Scientist: An arginine stands out on one helix of this site, with acidic residues nearby. The target is the small subunit of bacterial exodeoxyribonuclease 7: MVDQSVGTLSFEAALKELEAIVARLEQGQVDLEDSIALYERGQALKAHCEAKLKAAEGRLEKIVQNGSKISVEPAEIV

The starting antibody Fv, numbered sequentially along each chain, is: VH: QVQLQESGPGLVKPSQTLSLTCTVSAYSINNGPNLNWIRQHPGKGLEWIGYINFRGYTNYNPSLKSRVTISRDTSKNQFSLKLSSVTAADTAVYYCARLDIIYLDMSWGQGTTLTVSS VL: DIQMTQSPSSLSASVGDRVTITCRASQNIYIALAWYQQKPGKVPKPLIYSASTLQSGVPSRFSGSGSGTDFTLTISSLQPEDVATYFCHQTFSSPHTFGAGTKLELK

Computed backbone of the complex, before any changes:
């Protein structure tokens, strides 16, 4: 089976998975131990999404500092 | 690779309790997965019966909950289904299956036919 | 209970055709949807989990898409061995429920 570790996910895939995990936790049909495992996965997904956003912000800052006035689209948020 | 194999009597009389066992090989049933029972009536669709997790928490289809018990024996790496007060409507192929709680991918056993007949 | 409505109930297609099967959930199940292939007398074979993730060993002509309530299984170029019944399955909420199936046949 292909490794589905958080570090390999695109931003969009990670965000969709995170939203699903939150919804599953909120509906209250998951026992405590499974909820802990889901929560831990959710925290890793959140951190991954934040890291990708921070990297995208850094790329935009470099473009502004270079004085190009050209906006870089965040096409590499993956 | 995880493999699941169902075993049971094949034939049960009406009003009795059917009892099926699923043996899981290659890996311990500890950690993570929900261990499910699913059935398929002749020429019809699939019906989820319920699951048990590694700590013994159970979750049953409300339509069957009054008659269903799912249990496990970790020393034998097995989990079991008991369905009480069976009728002809309970005739089906019964599958055991492992559902990962994170990824929600499912691994199925081979199925065992159980017939309820006089 | 979350109702899974699958369409069409049956279809015929030729080798090489693009085949699309849909599944609709009666409420938001996010990405908690799987697709299975079942041949007569056989156990359901997993194809797709988490709406779009291809199961290991499944040919790349199979793909899944969608989230929320509307989901699609696509076979990009039908092969003779793809003749089967296809089911969707939600595991977001108990009771877990299946679509009624789509019987796919060759023309």
């Amino acid at each position: 089976m292909v490794d589905q570790s958080v570090g390999t996910l695109s931003f969009e895939a990670a965000l969709k998975e995170l939203e699903a995990i939150v919804a599953r936790l909120e509906q209250g049909q998951v026992d405590l131990e499974d909820s802990i495992a889901l929560y831990e996965r959710g925290q890793a997904l959140k951190a991954h999404c934040e890291a990708k956003l921070k990297a995208a912000e850094g790329r935009l800052e470099k473009i502004v500092q270079n004085g190009s006035k050209i906006s870089v689209e965040p096409a590499e948020i993956v | 690779q995880v493999q699941l194999q169902e075993s049971g009597p094949g034939l049960v009389k009406p009003s009795q309790t059917l009892s099926l066992t699923c043996t899981v090989s290659a890996y311990s049933i500890n950690n993570g997965p929900n261990l499910n029972w699913i059935r398929q009536h002749p020429g019809k669709g699939l019906e989820w019966i319920g699951y048990i997790n590694f700590r013994g928490y159970t979750n049953y289809n409300p339509s069957l909950k009054s008659r269903v018990t799912i249990s496990r024996d970790t020393s034998k790496n097995q989990f079991s289904l008991k369905l009480s007060s069976v009728t002809a409507a309970d005739t089906a192929v019964y599958y055991c299956a492992r559902l990962d709680i994170i990824y929600l991918d499912m691994s199925w056993g081979q199925g065992t036919t159980l017939t309820v007949s006089s | 209970d979350i109702q899974m409505t699958q369409s069409p109930s049956s279809l015929s297609a030729s080798v090489g055709d693009r085949v699309t099967i849909t599944c609709r959930a009666s409420q938001n199940i996010y990405i908690a949807l799987a697709w299975y292939q079942q041949k007569p007398g056989k156990v359901p074979k997993p194809l797709i989990y988490s709406a779009s993730t291809l199961q290991s060993g499944v040919p790349s002509r199979f793909s899944g898409s969608g989230s929320g309530t509307d989901f699609t299984l696509t076979i990009s170029s039908l092969q003779p061995e793809d003749v089967a019944t296809y089911f969707c399955h939600q595991t977001f909420s108990s009771p877990h429920t299946f679509g009624a199936g789509t019987k796919l046949e060759l023309k």

Colleague: That arginine is the target's R24, met by heavy-chain I101 and L104 and light-chain F92. Every structure and binding outcome here is computed, and none is measured.

Scientist: Should I expect heavy-chain N31S/R55N with light-chain F92H to alter binding?

Colleague: Yes, it is predicted to be much worse. Heavy-chain N31 has no steady contact, but R55 pairs with target E33, and light-chain F92 covers target A23, R24 and Q27. The variant has no reliable pose, so the cause is unclear.

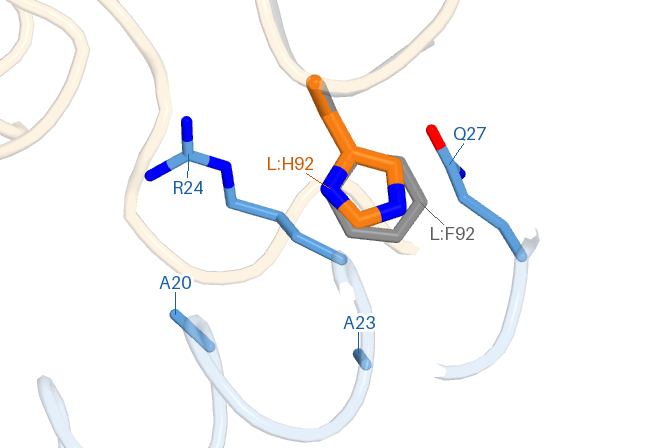
Light-chain F92H, overlaid on the earlier pose near target A23, R24 and Q27, with the old side chain gray, the new orange and the target blue. In every panel, a dashed line is a polar contact in that particular model; only those that persist from model to model count as bonds in the text.

Scientist: What does heavy-chain F54L/I102T do to binding?

Colleague: Predicted binding weakens. F54 rests against target E33, and I102 against R41. Smaller replacements may cover them less well, though the model cannot place this variant confidently.

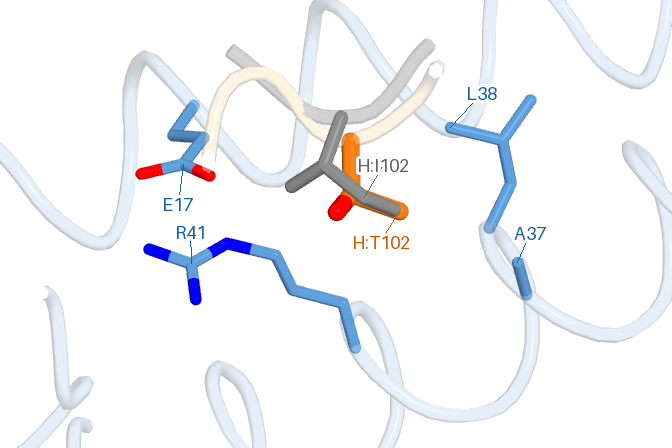
Heavy-chain I102T beside target A37, L38 and R41.

Scientist: Is light-chain Y30H/S93H a weaker or stronger partner?

Colleague: Much weaker, the prediction suggests. Y30 lies over target A20 and A23, whose small side chains leave room for a broad ring, and S93 hydrogen-bonds to target Q29. Neither histidine's contacts can be trusted.

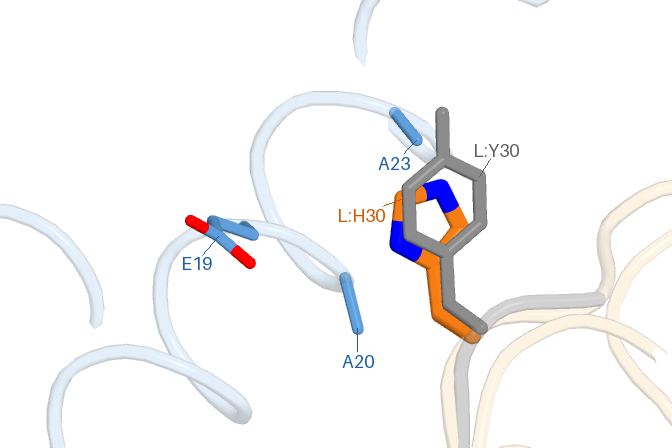
Light-chain Y30H, overlaid on the earlier pose near target A20 and A23.

Scientist: Would heavy-chain Y103N with light-chain Y30R/I31V leave binding intact?

Colleague: No, a large loss is predicted, with no dependable pose. Heavy-chain Y103 contacts target Q4 and R41, and light-chain I31 meets E17. Removing both tyrosine rings plausibly costs packing.

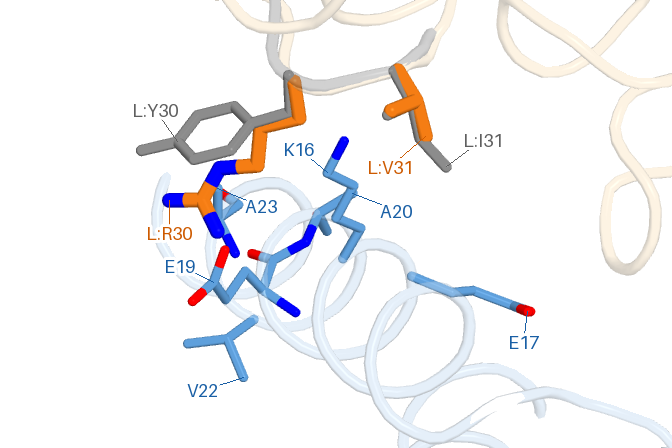
Light-chain Y30R/I31V, overlaid on the earlier pose near target E17, A20 and A23.

Scientist: What follows from heavy-chain R55H with light-chain Y30V?

Colleague: Modelled binding becomes weaker. The histidine touches target E33 without the arginine's salt bridge, and the valine meets E19 and A20 but misses A23. Hydrogen bonds from heavy-chain N53 to D34 and light-chain S93 to Q29 also disappear.

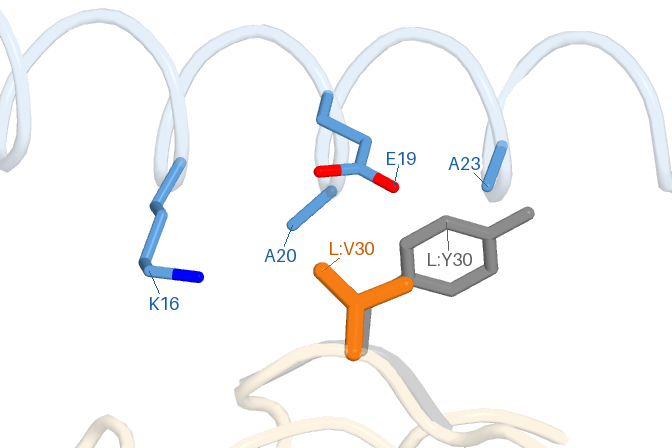
Light-chain Y30V beside target E19, A20 and A23.

Scientist: How does heavy-chain Y51H with light-chain S93N/S94T compare?

Colleague: It is a weaker partner in the prediction. Heavy-chain Y51 only grazes target Q29, and histidine loses even that. Light-chain T94 still bonds to Q29, but N93 merely brushes it, and heavy-chain N53 releases D34.

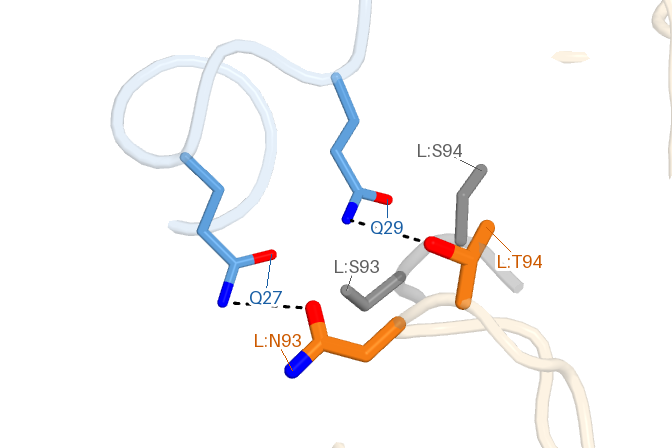
Light-chain S93N/S94T beside target Q27 and Q29.

Scientist: Should heavy-chain R55K/L104D with light-chain S93L shift binding?

Colleague: Yes, sharply for the worse in the model, with no clear pose. Aspartate might seem to suit target R24, but it replaces a leucine packed there. Light-chain L93 also lacks serine's hydroxyl for Q29.

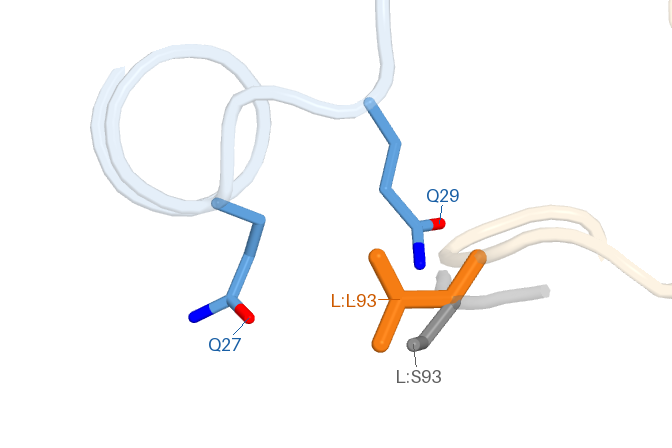
Light-chain S93L beside target Q27 and Q29.

Scientist: What consequence does heavy-chain R55K/L104Y have?

Colleague: Predicted binding falls steeply, and the placement is uncertain. Lysine retains the charge facing target E33, while tyrosine may crowd R24. This step and the previous one share R55K, so I cannot single out L104.

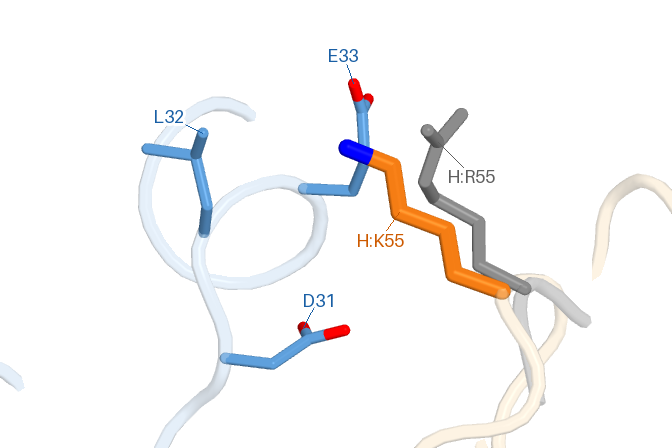
Heavy-chain R55K, overlaid on the earlier pose near target D31 and E33.

Scientist: Is heavy-chain F54S/R55T with light-chain A32D weaker or stronger?

Colleague: Stronger, by prediction, so these changes carry forward. Heavy-chain S54 leaves target E33, while T55 still packs there and trades the salt bridge for a hydrogen bond to D31. Light-chain D32 forms a salt bridge with R24 where alanine had no steady contact, and S93 gains a bond to Q27. These polar pairings may outweigh the losses.

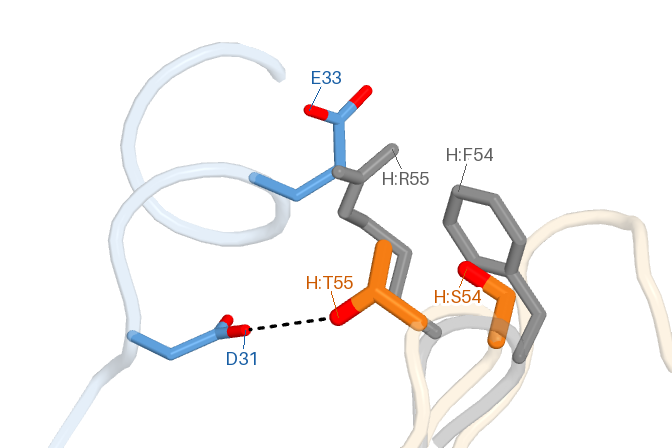
Heavy-chain F54S/R55T beside target D31 and E33.

Scientist: Should I expect heavy-chain L35W with light-chain Q55D to affect binding?

Colleague: Yes, for the better in the model, making this the best design so far. Neither position had steady contact, and now only light-chain D55 brushes target M1 and V2. Yet heavy-chain N34 gains a hydrogen bond to D34, while heavy-chain Y103 and light-chain Y49 bond to the backbone of Q4 and V2, respectively. The benefit may be indirect.

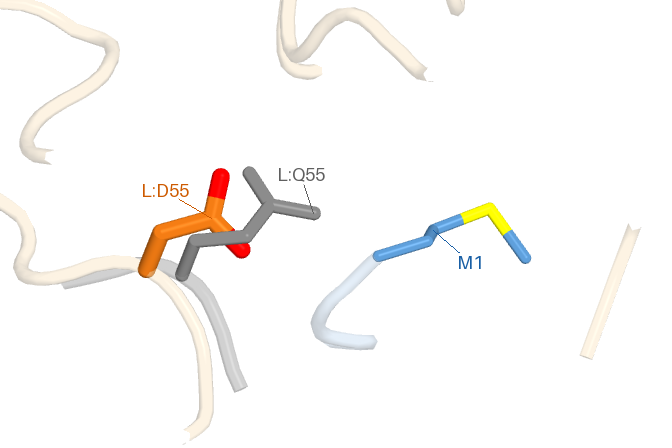
Light-chain Q55D beside target M1.

Scientist: What does heavy-chain N30T/T55N with light-chain F92H do?

Colleague: Computed binding becomes far weaker, with no trustworthy pose. Heavy-chain N30 has no steady contact, so suspicion falls on disturbing T55 at target D31 or light-chain F92, whose backbone now also bonds to Q27.

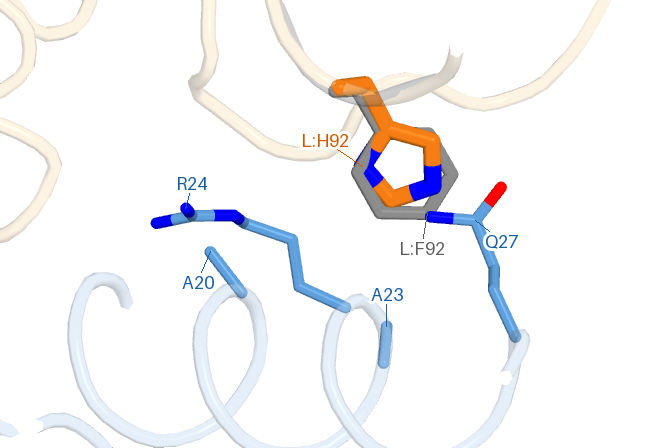
Light-chain F92H, overlaid on the earlier pose near target A23, R24 and Q27.

Scientist: Is heavy-chain Y103T with light-chain Y30E/S93D a better or worse partner?

Colleague: Far worse, as modelled, and its position is unresolved. Threonine probably cannot span target D3, Q4 and R41 as tyrosine does. Light-chain E30 may be repelled by E19, and D93 cannot donate serine's side-chain hydrogen bond near Q27 and Q29.

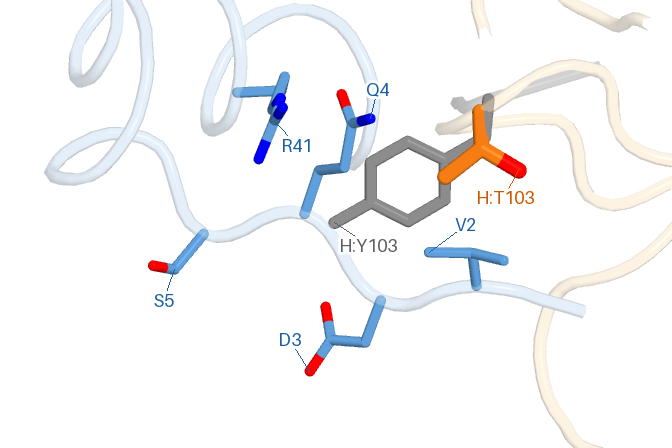
Heavy-chain Y103T, overlaid on the earlier pose near target D3, Q4 and R41.

Scientist: Would binding survive heavy-chain I101L/D105G with light-chain Y30N?

Colleague: It is predicted to deteriorate greatly. Heavy-chain I101 contacts target R24 and D34, D105 rests on M1, and light-chain Y30 covers E19, A20 and A23. Lost packing or a looser loop could matter, but no convincing pose emerges.

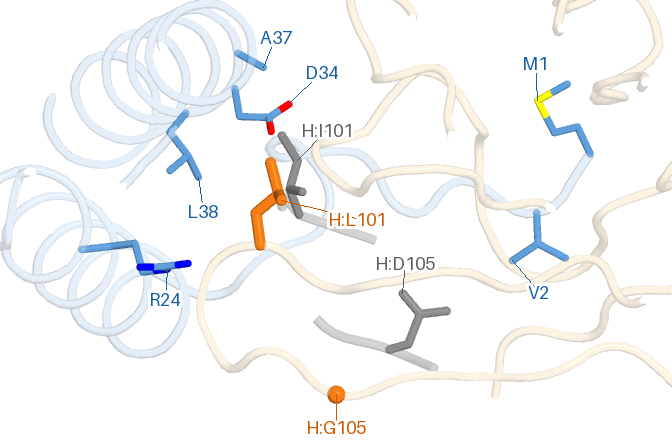
Heavy-chain I101L/D105G beside target M1, R24 and D34.

Scientist: What results from heavy-chain T55N with light-chain F92H?

Colleague: Predicted binding is much weaker, again without a firm pose. Heavy-chain N30T is therefore unnecessary for the earlier loss, though the effects at target D31 and around R24 remain entangled.

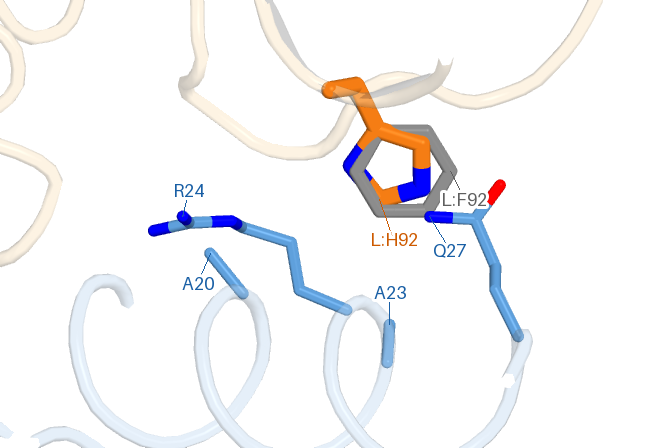
Light-chain F92H, overlaid on the earlier pose near target R24 and Q27.

Scientist: Is heavy-chain T55I/Y103F with light-chain Y30F stronger or weaker?

Colleague: Far weaker, the model suggests. Each change removes a hydroxyl. Heavy-chain I55 keeps target E33 but loses D31, and F103 retains only packing on R41. Light-chain F30 keeps its contacts, so the heavy-chain hydroxyls seem the likelier explanation.

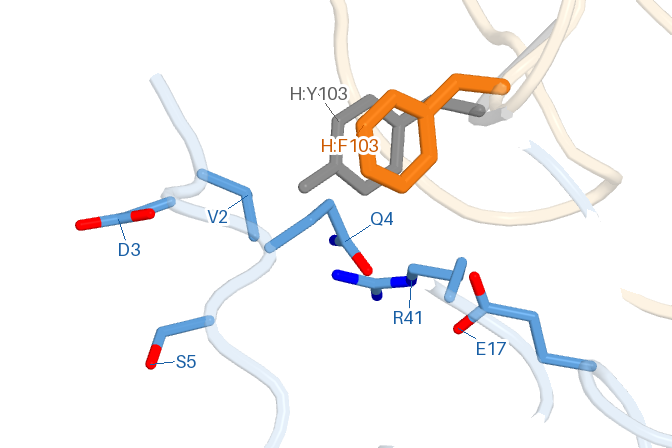
Heavy-chain Y103F beside target D3, Q4 and R41.

Scientist: Should heavy-chain I101A with light-chain Y49T/S93N alter binding?

Colleague: Yes, a large decline is predicted. Heavy-chain A101 and light-chain N93 preserve their positions' contacts, but light-chain T49 no longer reaches target V2. Heavy-chain N34 and N53 also lose their bonds to D34, and T55 its bond to D31.

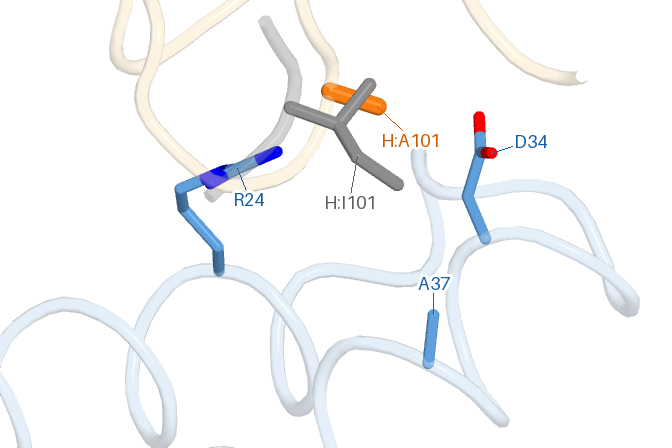
Heavy-chain I101A beside target R24, D34 and A37.

Scientist: What effect does heavy-chain N31S with light-chain F92H have?

Colleague: Modelled binding drops heavily. Heavy-chain position 31 has no steady contact either way, while light-chain H92 keeps only target Q27. The pose shifts, breaking the bonds from heavy-chain T55 to D31 and Y103 to D3. Phenylalanine may anchor the pose better than polar histidine, although F92H never appears alone.

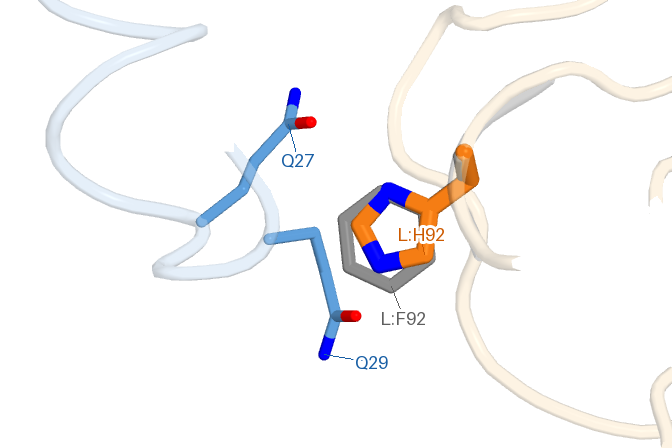
Light-chain F92H near target Q27 and Q29, with the old binder overlaid on the new pose.

Scientist: Is heavy-chain N53H/N59Q a weaker or stronger partner?

Colleague: Weaker, by prediction. Q59 bonds to the backbone of target Q29, which asparagine only grazed. H53 keeps its bond to D34 but loses the one to D31, as does heavy-chain T55, and heavy-chain N34 releases D34. The ring may crowd this polar network.

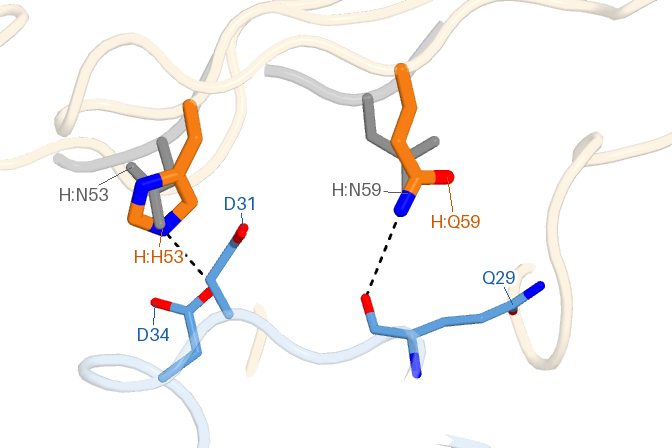
Heavy-chain N53H/N59Q beside target Q29, D31 and D34.

Scientist: Which design comes out best overall?

Colleague: The one carrying heavy-chain L35W/F54S/R55T and light-chain A32D/Q55D. Its predicted binding is far better than the start's, with moderate confidence in the interface: VH: QVQLQESGPGLVKPSQTLSLTCTVSAYSINNGPNWNWIRQHPGKGLEWIGYINSTGYTNYNPSLKSRVTISRDTSKNQFSLKLSSVTAADTAVYYCARLDIIYLDMSWGQGTTLTVSS VL: DIQMTQSPSSLSASVGDRVTITCRASQNIYIDLAWYQQKPGKVPKPLIYSASTLDSGVPSRFSGSGSGTDFTLTISSLQPEDVATYFCHQTFSSPHTFGAGTKLELK

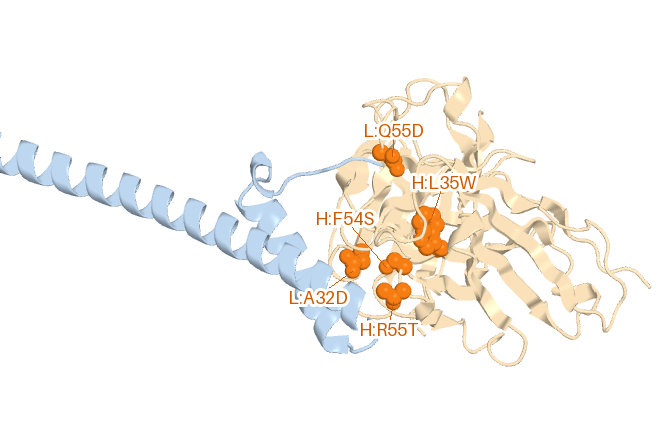
The final complex, with the target pale blue, the binder pale orange and the changed side chains as orange spheres.

Scientist: So what does this target want from a binder?

Colleague: The predictions favor small, neutral hydrogen-bond donors at target D31 and D34, supplied by heavy-chain N34, N53 and T55. Along the helix from E19 to Q27, they favor the rings of light-chain Y30 and F92, with aliphatic heavy-chain I101, I102 and L104 around R24, D34 and R41. Light-chain D32 may help at R24, but its salt bridge is not among the final design's steady contacts.

Tyrosines suit the target's N-terminal stretch, with light-chain Y49 at V2 and heavy-chain Y103 linking D3 and Q4 to R41. Light-chain S93 and S94 suit the glutamines, Q27 and Q29. Because the changes come in groups, these preferences are inferences, but the predictions argue against replacing the rings with polar side chains, stripping bonded hydroxyls or adding bulk beside D31 and D34.